Client: What surface of the target does this binder cover?

Consultant: A patch of helices and adjoining loops, mixing hydrophobic and charged side chains, on the NIF system FeS cluster assembly NifU N-terminal domain-containing protein from Ligilactobacillus saerimneri. Every structure and outcome here is predicted, and none is measured.

Client: The target sequence is: MGLASLNNLYREIVLEHAQYPQNKGSLPKATHEQTLHNPTCGDTITVQLQIQDNKVIQACFSGQGCSISQASASILTEVVQGHSVDDCRHMVTAFSDLVIGQEIEPADEQLLGDAAILGSVAQFPTRIKCATLAWKALYQAIGATEEGR

The starting 64-residue minibinder is: SIRERDIKVFTGALIILETPEPDDFDKEEVRRALDELYERYKRMGDEELLREFREFYDEVKRLL

Predicted starting complex, target first:
Amino acid sequence: MGLASLNNLYREIVLEHAQYPQNKGSLPKATHEQTLHNPTCGDTITVQLQIQDNKVIQACFSGQGCSISQASASILTEVVQGHSVDDCRHMVTAFSDLVIGQEIEPADEQLLGDAAILGSVAQFPTRIKCATLAWKALYQAIGATEEGR
Amino acid sequence: SIRERDIKVFTGALIILETPEPDDFDKEEVRRALDELYERYKRMGDEELLREFREFYDEVKRLL
């Protein structure tokens, strides 16, 4: 697989999520929810989770924003399903490190799945906030630490 | 071959430029990043690598 083919695959994943978002809508059985607003670009994202027995059973997002914030939220809802709350905290930490240009461990990259592609968008500072908005909402929805539980 | 970090620049640029909302600031950021890489690859002196980079550069440039 050549370089052009690899770039095309990563690009298609993000653009497909932007155009055909996964899990966009309302989650009637939501147990955790957070809405965040990006004042710079006006994006607003709500992340809703159904957490049962310390695992994310289902995740949805809603709101409006640029294609990057929509794709990021769509990918987030796919990668968190079935994972523990602690795994999700690790994901947010790994994602944050990735978008500021730090290397992350291979295990964390694997945990992020398709979300790791957003590290490429974060090479451009104007889009970092778009890429991170949903992940910040996730972190706030599940609580930063056990002390909040 | 082109470094993994530099692959991220190309991938990010293509994603940004193919969304419906790129503005002049997005385009200028992309142009600056690509020019910086081009100058770096020129200084490395690897003609085959520079030729490979230029093919990607030309592809992204058509979207600018």

How do they meet?

Consultant: The binder's first helix lies across target N7, R11, V14 and F124. Its second helix meets target F124, T126 and R127, and its third reaches target L3 and A4. Edits always refer to the binder, and the baseline is the best design so far.

Client: Take I16->E/E18->Y/E29->N. I16 rests against target V121, F124 and R127, E18 forms a salt bridge with target R11, and E29 hydrogen-bonds to target T126. Does this candidate bind more tightly than the baseline?

Consultant: No; predicted binding is weaker, and no reliable pose emerges. Putting a charge against hydrophobic residues while disturbing polar contacts could explain it.

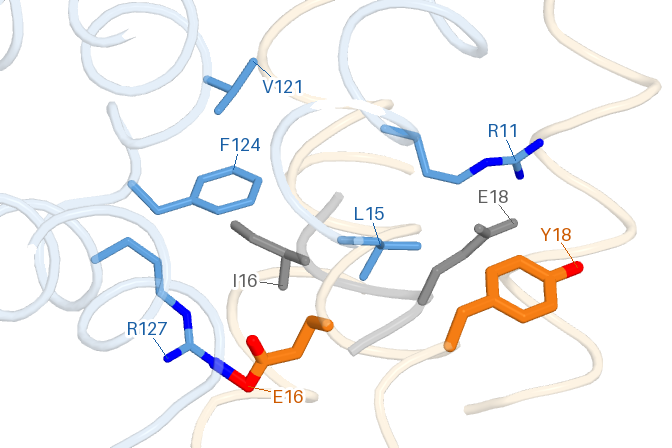
I16->E/E18->Y near target R11, V121, F124 and R127, with old side chains gray, new ones orange and target residues blue. These views use one predicted model apiece and draw its polar contacts as dashes; a bond that most other predictions lack is treated as absent in the text.

Client: How should A13->N/I16->R rank? Both original residues lean on target F124 from the first helix.

Consultant: Below the baseline, as predicted, with its placement uncertain. Polar side chains probably suit that aromatic ring poorly, and arginine may also repel target R127.

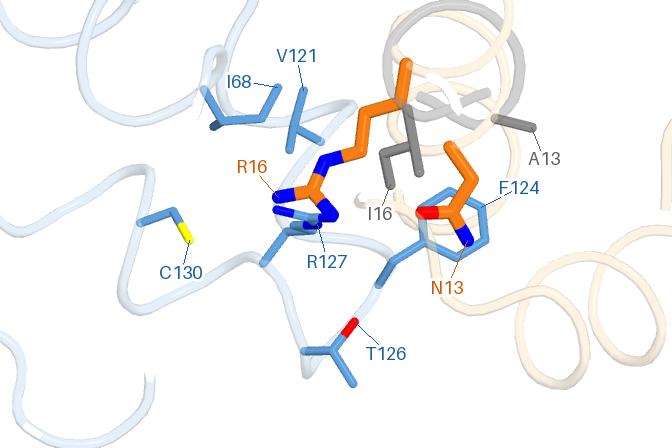
A13->N/I16->R laid onto the baseline's pose, near target V121, F124 and R127.

Client: Consider L14->K/I15->V/P20->V/F56->M. L14 touches target R11, I15 meets target R11, V14 and V121, loop residue P20 grazes target S67, and F56 covers target L3 and A4. Tighter, looser or the same?

Consultant: Looser, by prediction, with no dependable pose. Lysine may be unwelcome beside target R11, and valine may underfill the space I15 occupies.

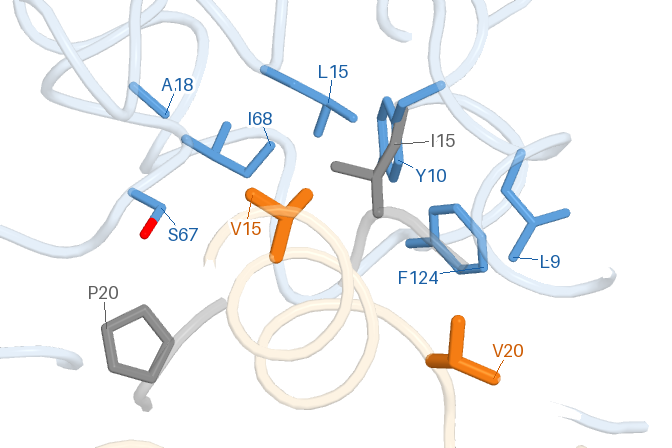
I15->V/P20->V with target Y10, L15, S67 and I68.

Client: In I16->V/F25->Y, I16 contacts target V121, F124 and R127, and F25, in the second helix, contacts target T126. Might this bind more poorly?

Consultant: Yes, poorer binding is expected. The new contacts are unresolved. Both edits are conservative, but position 16 may need isoleucine's full reach.

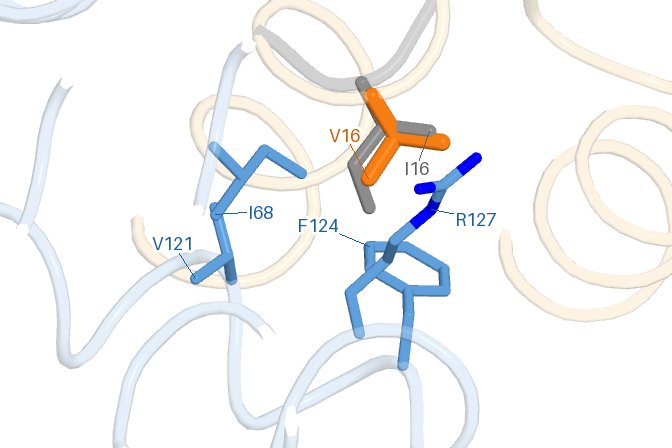
I16->V among target I68, V121, F124 and R127.

Client: Good or bad for binding: I15->V/P20->I? Again, I15 sits against target R11, V14 and V121, and P20 skims target S67.

Consultant: Bad, in the prediction, and the pose is unsettled. Reduced hydrophobic contact or a floppier loop without proline could be responsible.

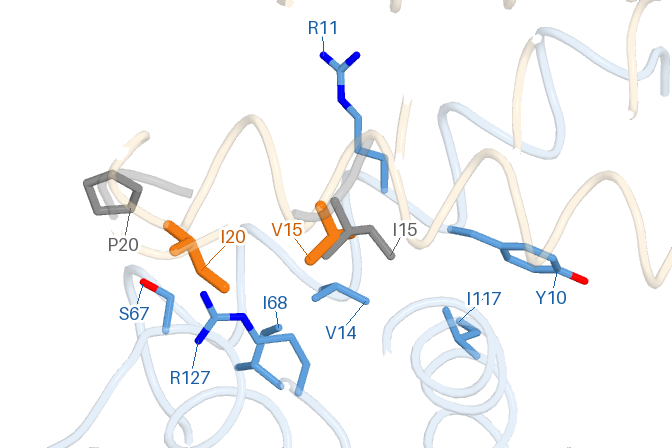
I15->V/P20->I near target R11, V14, S67 and I68.

Client: What is the impact of V9->I/E29->N? V9, in the first helix, brushes target Q123 and F124, while E29 hydrogen-bonds to the backbone and side chain of target T126.

Consultant: Predicted binding strength decreases, with no trustworthy pose. Asparagine may be too short to keep those bonds, though the extra bulk at position 9 could also matter.

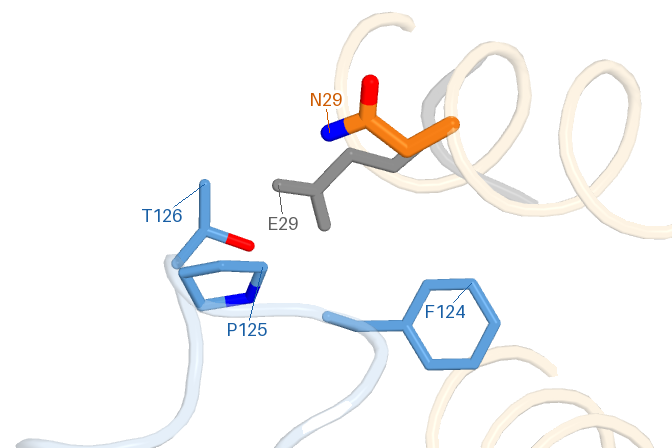
E29->N beside target F124, P125 and T126.

Client: I16->Y/E18->R/F56->Y changes residues touching target F124, R11 and L3, respectively. Does it bind more tightly?

Consultant: No; modelled binding is weaker, and the binder cannot be placed with confidence. Arginine likely turns attraction to target R11 into repulsion, and tyrosine may crowd position 16.

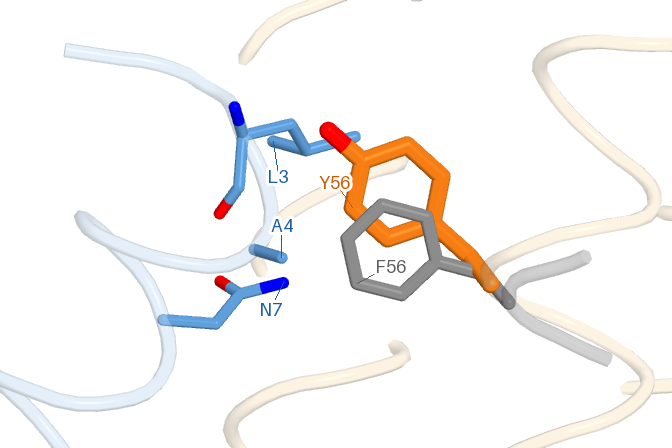
F56->Y laid onto the baseline's pose, near target L3, A4 and N7.

Client: How should R5->K/I7->V/F25->Q/F56->M rank? R5 has no lasting target contact, I7 and F56 rest on target L3, and F25 on target T126.

Consultant: Above the baseline in predicted binding, so all four edits carry forward. V7 only grazes target N7, Q25 grazes target T126, and K5 and M56 make no stable contact. Binder V9 gains target Q123, while binder K8 and A13 lose packing. These contacts don't explain the gain.

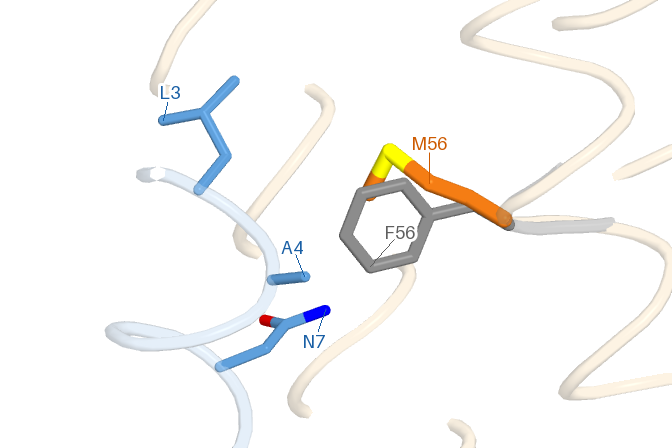
F56->M near target L3, A4 and N7.

Client: Your verdict on K8->P/E29->S/M56->Q? K8 skims target S120, E29 holds target T126, and M56 has no regular partner.

Consultant: Looser, as computed. P8 meets target S120 and makes a backbone hydrogen bond to target Q123, and Q56 bonds to target N7, but S29 loses the bonds to target T126. That loss, or proline straining the first helix, may outweigh the additions.

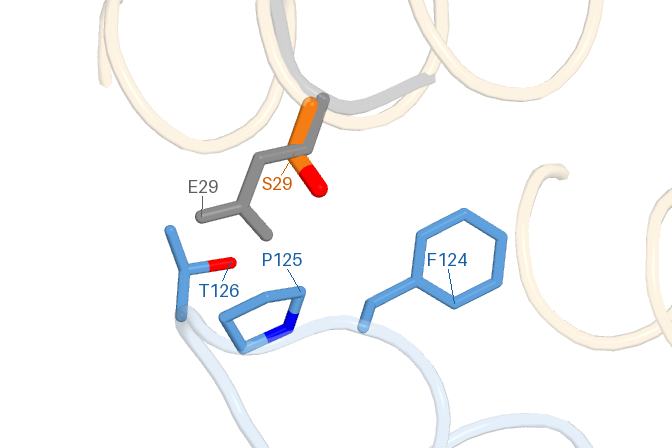
E29->S beside target F124, P125 and T126.

Client: Take E18->Q/D23->T/A33->V. E18 pairs with target R11 and touches target L15, loop residue D23 brushes target R127, and A33, in the second helix, hardly reaches target F124. Might binding be poorer?

Consultant: No; it is expected to bind better, and this becomes the baseline. Q18 hydrogen-bonds to target R11, and T23 stays marginal. V33 now presses on target F124, as do binder V9 and A13. Enclosing that ring more fully is a plausible reason, though no edit is isolated.

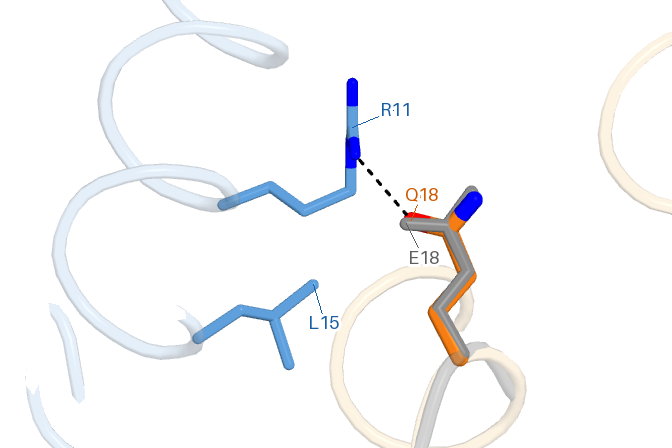
E18->Q beside target R11 and L15.

Client: Good or bad: K8->R/F10->L/D58->N? K8 lightly touches target E109 and S120, F10 grazes target N7, and D58, in the third helix, has no steady contact.

Consultant: Bad for predicted binding. R8 forms a salt bridge with target E109, while L10 and N58 add no contact. However, binder A13 loses target F124 and binder I16 loses target V121, so the bridge may come at the expense of hydrophobic packing.

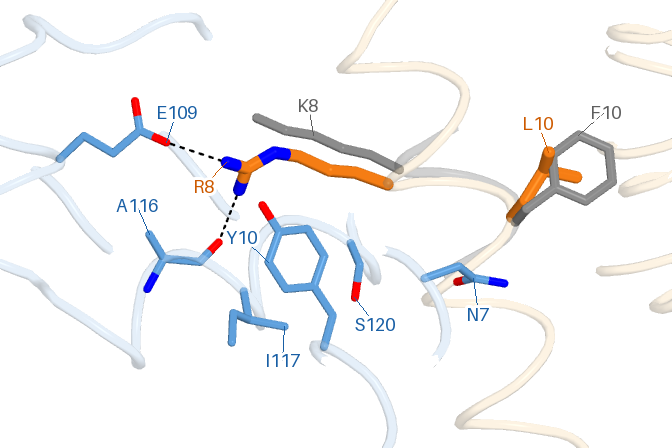
K8->R/F10->L near target N7, Y10, E109 and S120.

Client: What does I2->M/P22->K do to binding strength? Both sit in loops, I2 just reaching target L3 and P22 without a consistent partner.

Consultant: Computed strength increases, and both edits are kept. M2 has no stable contact, and K22 only skims target R127. Elsewhere, binder K8 pairs with target E109, and binder E21 meets target C66 and bonds to the backbone of target S67. Removing proline may let the loop settle there.

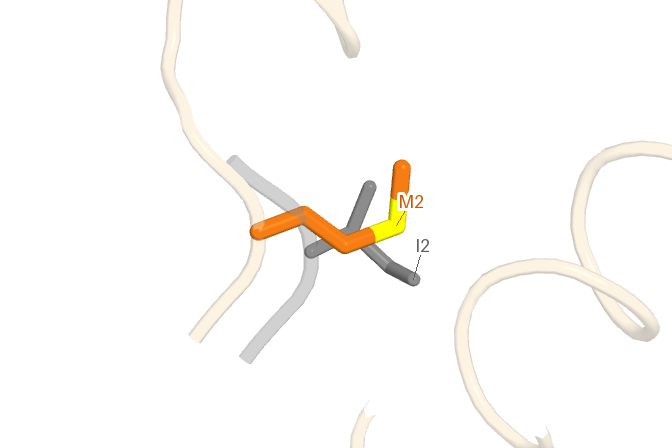
I2->M, with no target residue close enough to draw.

Client: Consider V7->I/K8->E/I15->F/V33->E. V7 touches target L3, K8 pairs with target E109, I15 meets target R11, V14 and I68, and V33 covers target F124. Tighter, looser or the same?

Consultant: Looser, by prediction, and the pose shifts. I7 loses contact, E8 loses the salt bridge, F15 reaches target Y10, V14, I117 and V121, and E33 lies against target Q123 and F124. The bulky ring may displace the first helix, and both glutamates seem poorly matched to their surroundings.

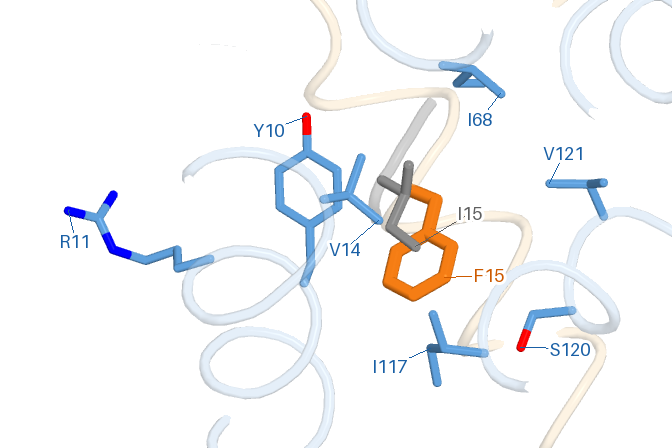
I15->F among target Y10, V14, I117 and V121.

Client: Where should V9->S/K61->R rank? V9 rests on target F124, and K61, in the third helix, has no lasting contact.

Consultant: Above the baseline in the predictions, so it takes over. S9 only brushes target S120, Q123 and F124, and R61 has no steady partner. The contacts offer no clear explanation.

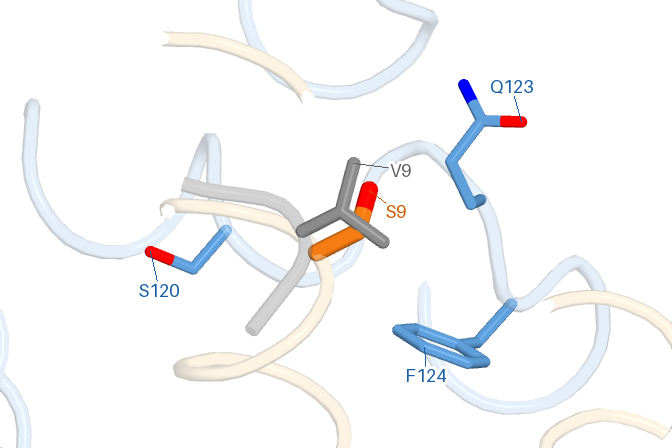
V9->S beside target S120, Q123 and F124.

Client: Your verdict on S9->V/A13->F/E21->Y/E29->D? S9 grazes target F124, A13 sits against it, E21 hydrogen-bonds to target S67, and E29 to target T126.

Consultant: Far looser, as modelled, with a shifted pose. F13 and D29 touch target F124, but the bonds to target S67 and T126 are gone. V9 merely skims target Q123, and Y21 target R127. Losing both polar anchors, perhaps with crowding at position 13, is the likely cause.

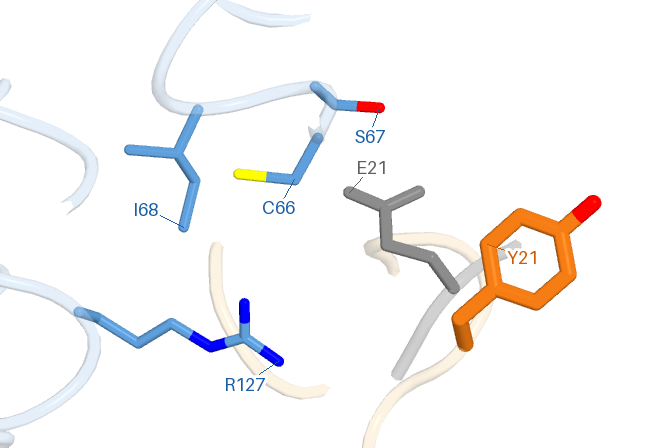
E21->Y near target C66, S67, I68 and R127.

Client: In K8->R/R54->K, K8 now just brushes target N7, E109 and S120, and R54, in the third helix, has no stable contact. Might this candidate bind more poorly?

Consultant: Yes, poorer binding is expected. R8 only grazes target S120, and K54 stays unengaged. The pose shifts, taking binder V7 off target L3 and N7. Arginine at position 8 may disturb how the first helix sits, since both candidates carrying it lose some existing packing.

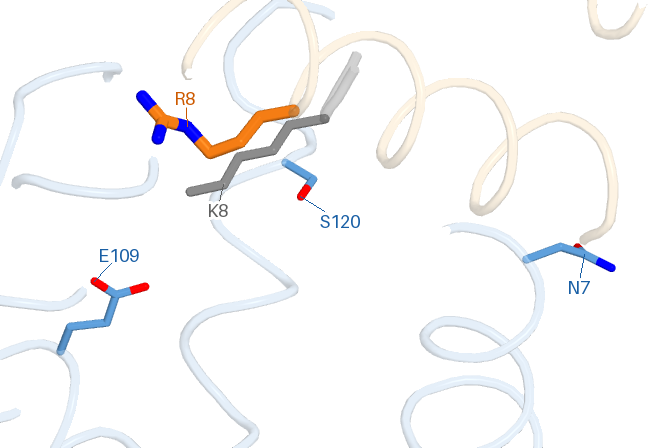
K8->R near target N7, E109 and S120.

Client: Which design is best overall?

Consultant: The baseline reached with V9->S/K61->R: SMREKDVKSFTGALIILQTPEKTDQDKEEVRRVLDELYERYKRMGDEELLREFREMYDEVRRLL

It carries I2->M/R5->K/I7->V/V9->S/E18->Q/P22->K/D23->T/F25->Q/A33->V/F56->M/K61->R. Its predicted binding is far better than the starting design's, and its interface is modelled with confidence.

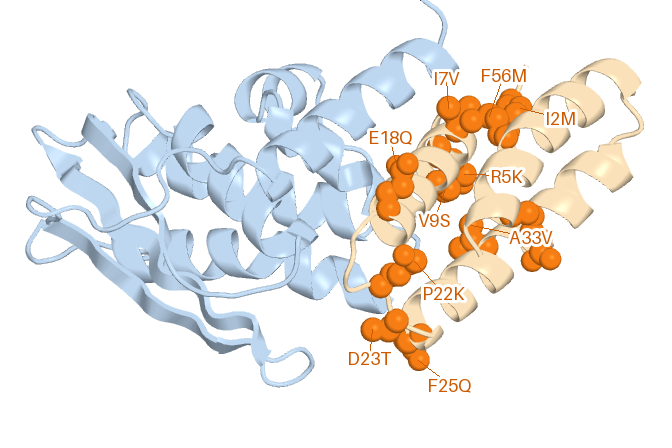
The whole final complex, with the target pale blue, the binder pale orange and side chains that differ from the start as orange spheres.

Client: So what does this target want from a binder?

Consultant: The edits come in groups, so preferences at single positions are inferences. The predictions favor compact hydrophobic side chains around target F124, supplied by binder A13, I16, V30 and V33. They also favor binder L14 and I15 against target R11, with I15 reaching target V14 and I68, and modest side chains, binder V7 and T11, by target N7.

Around that core they favor polar groups with enough reach: binder Q18 to target R11, binder E21 to target S67, binder D26 to target R127, and binder E29 to target T126.

They disfavor candidates that put charge or an aromatic ring at binder position 16, resize I15, enlarge A13, shorten E29, or replace K8 or P20. A new salt bridge or hydrogen bond is not enough to improve predicted binding when existing packing or anchors are lost along with it.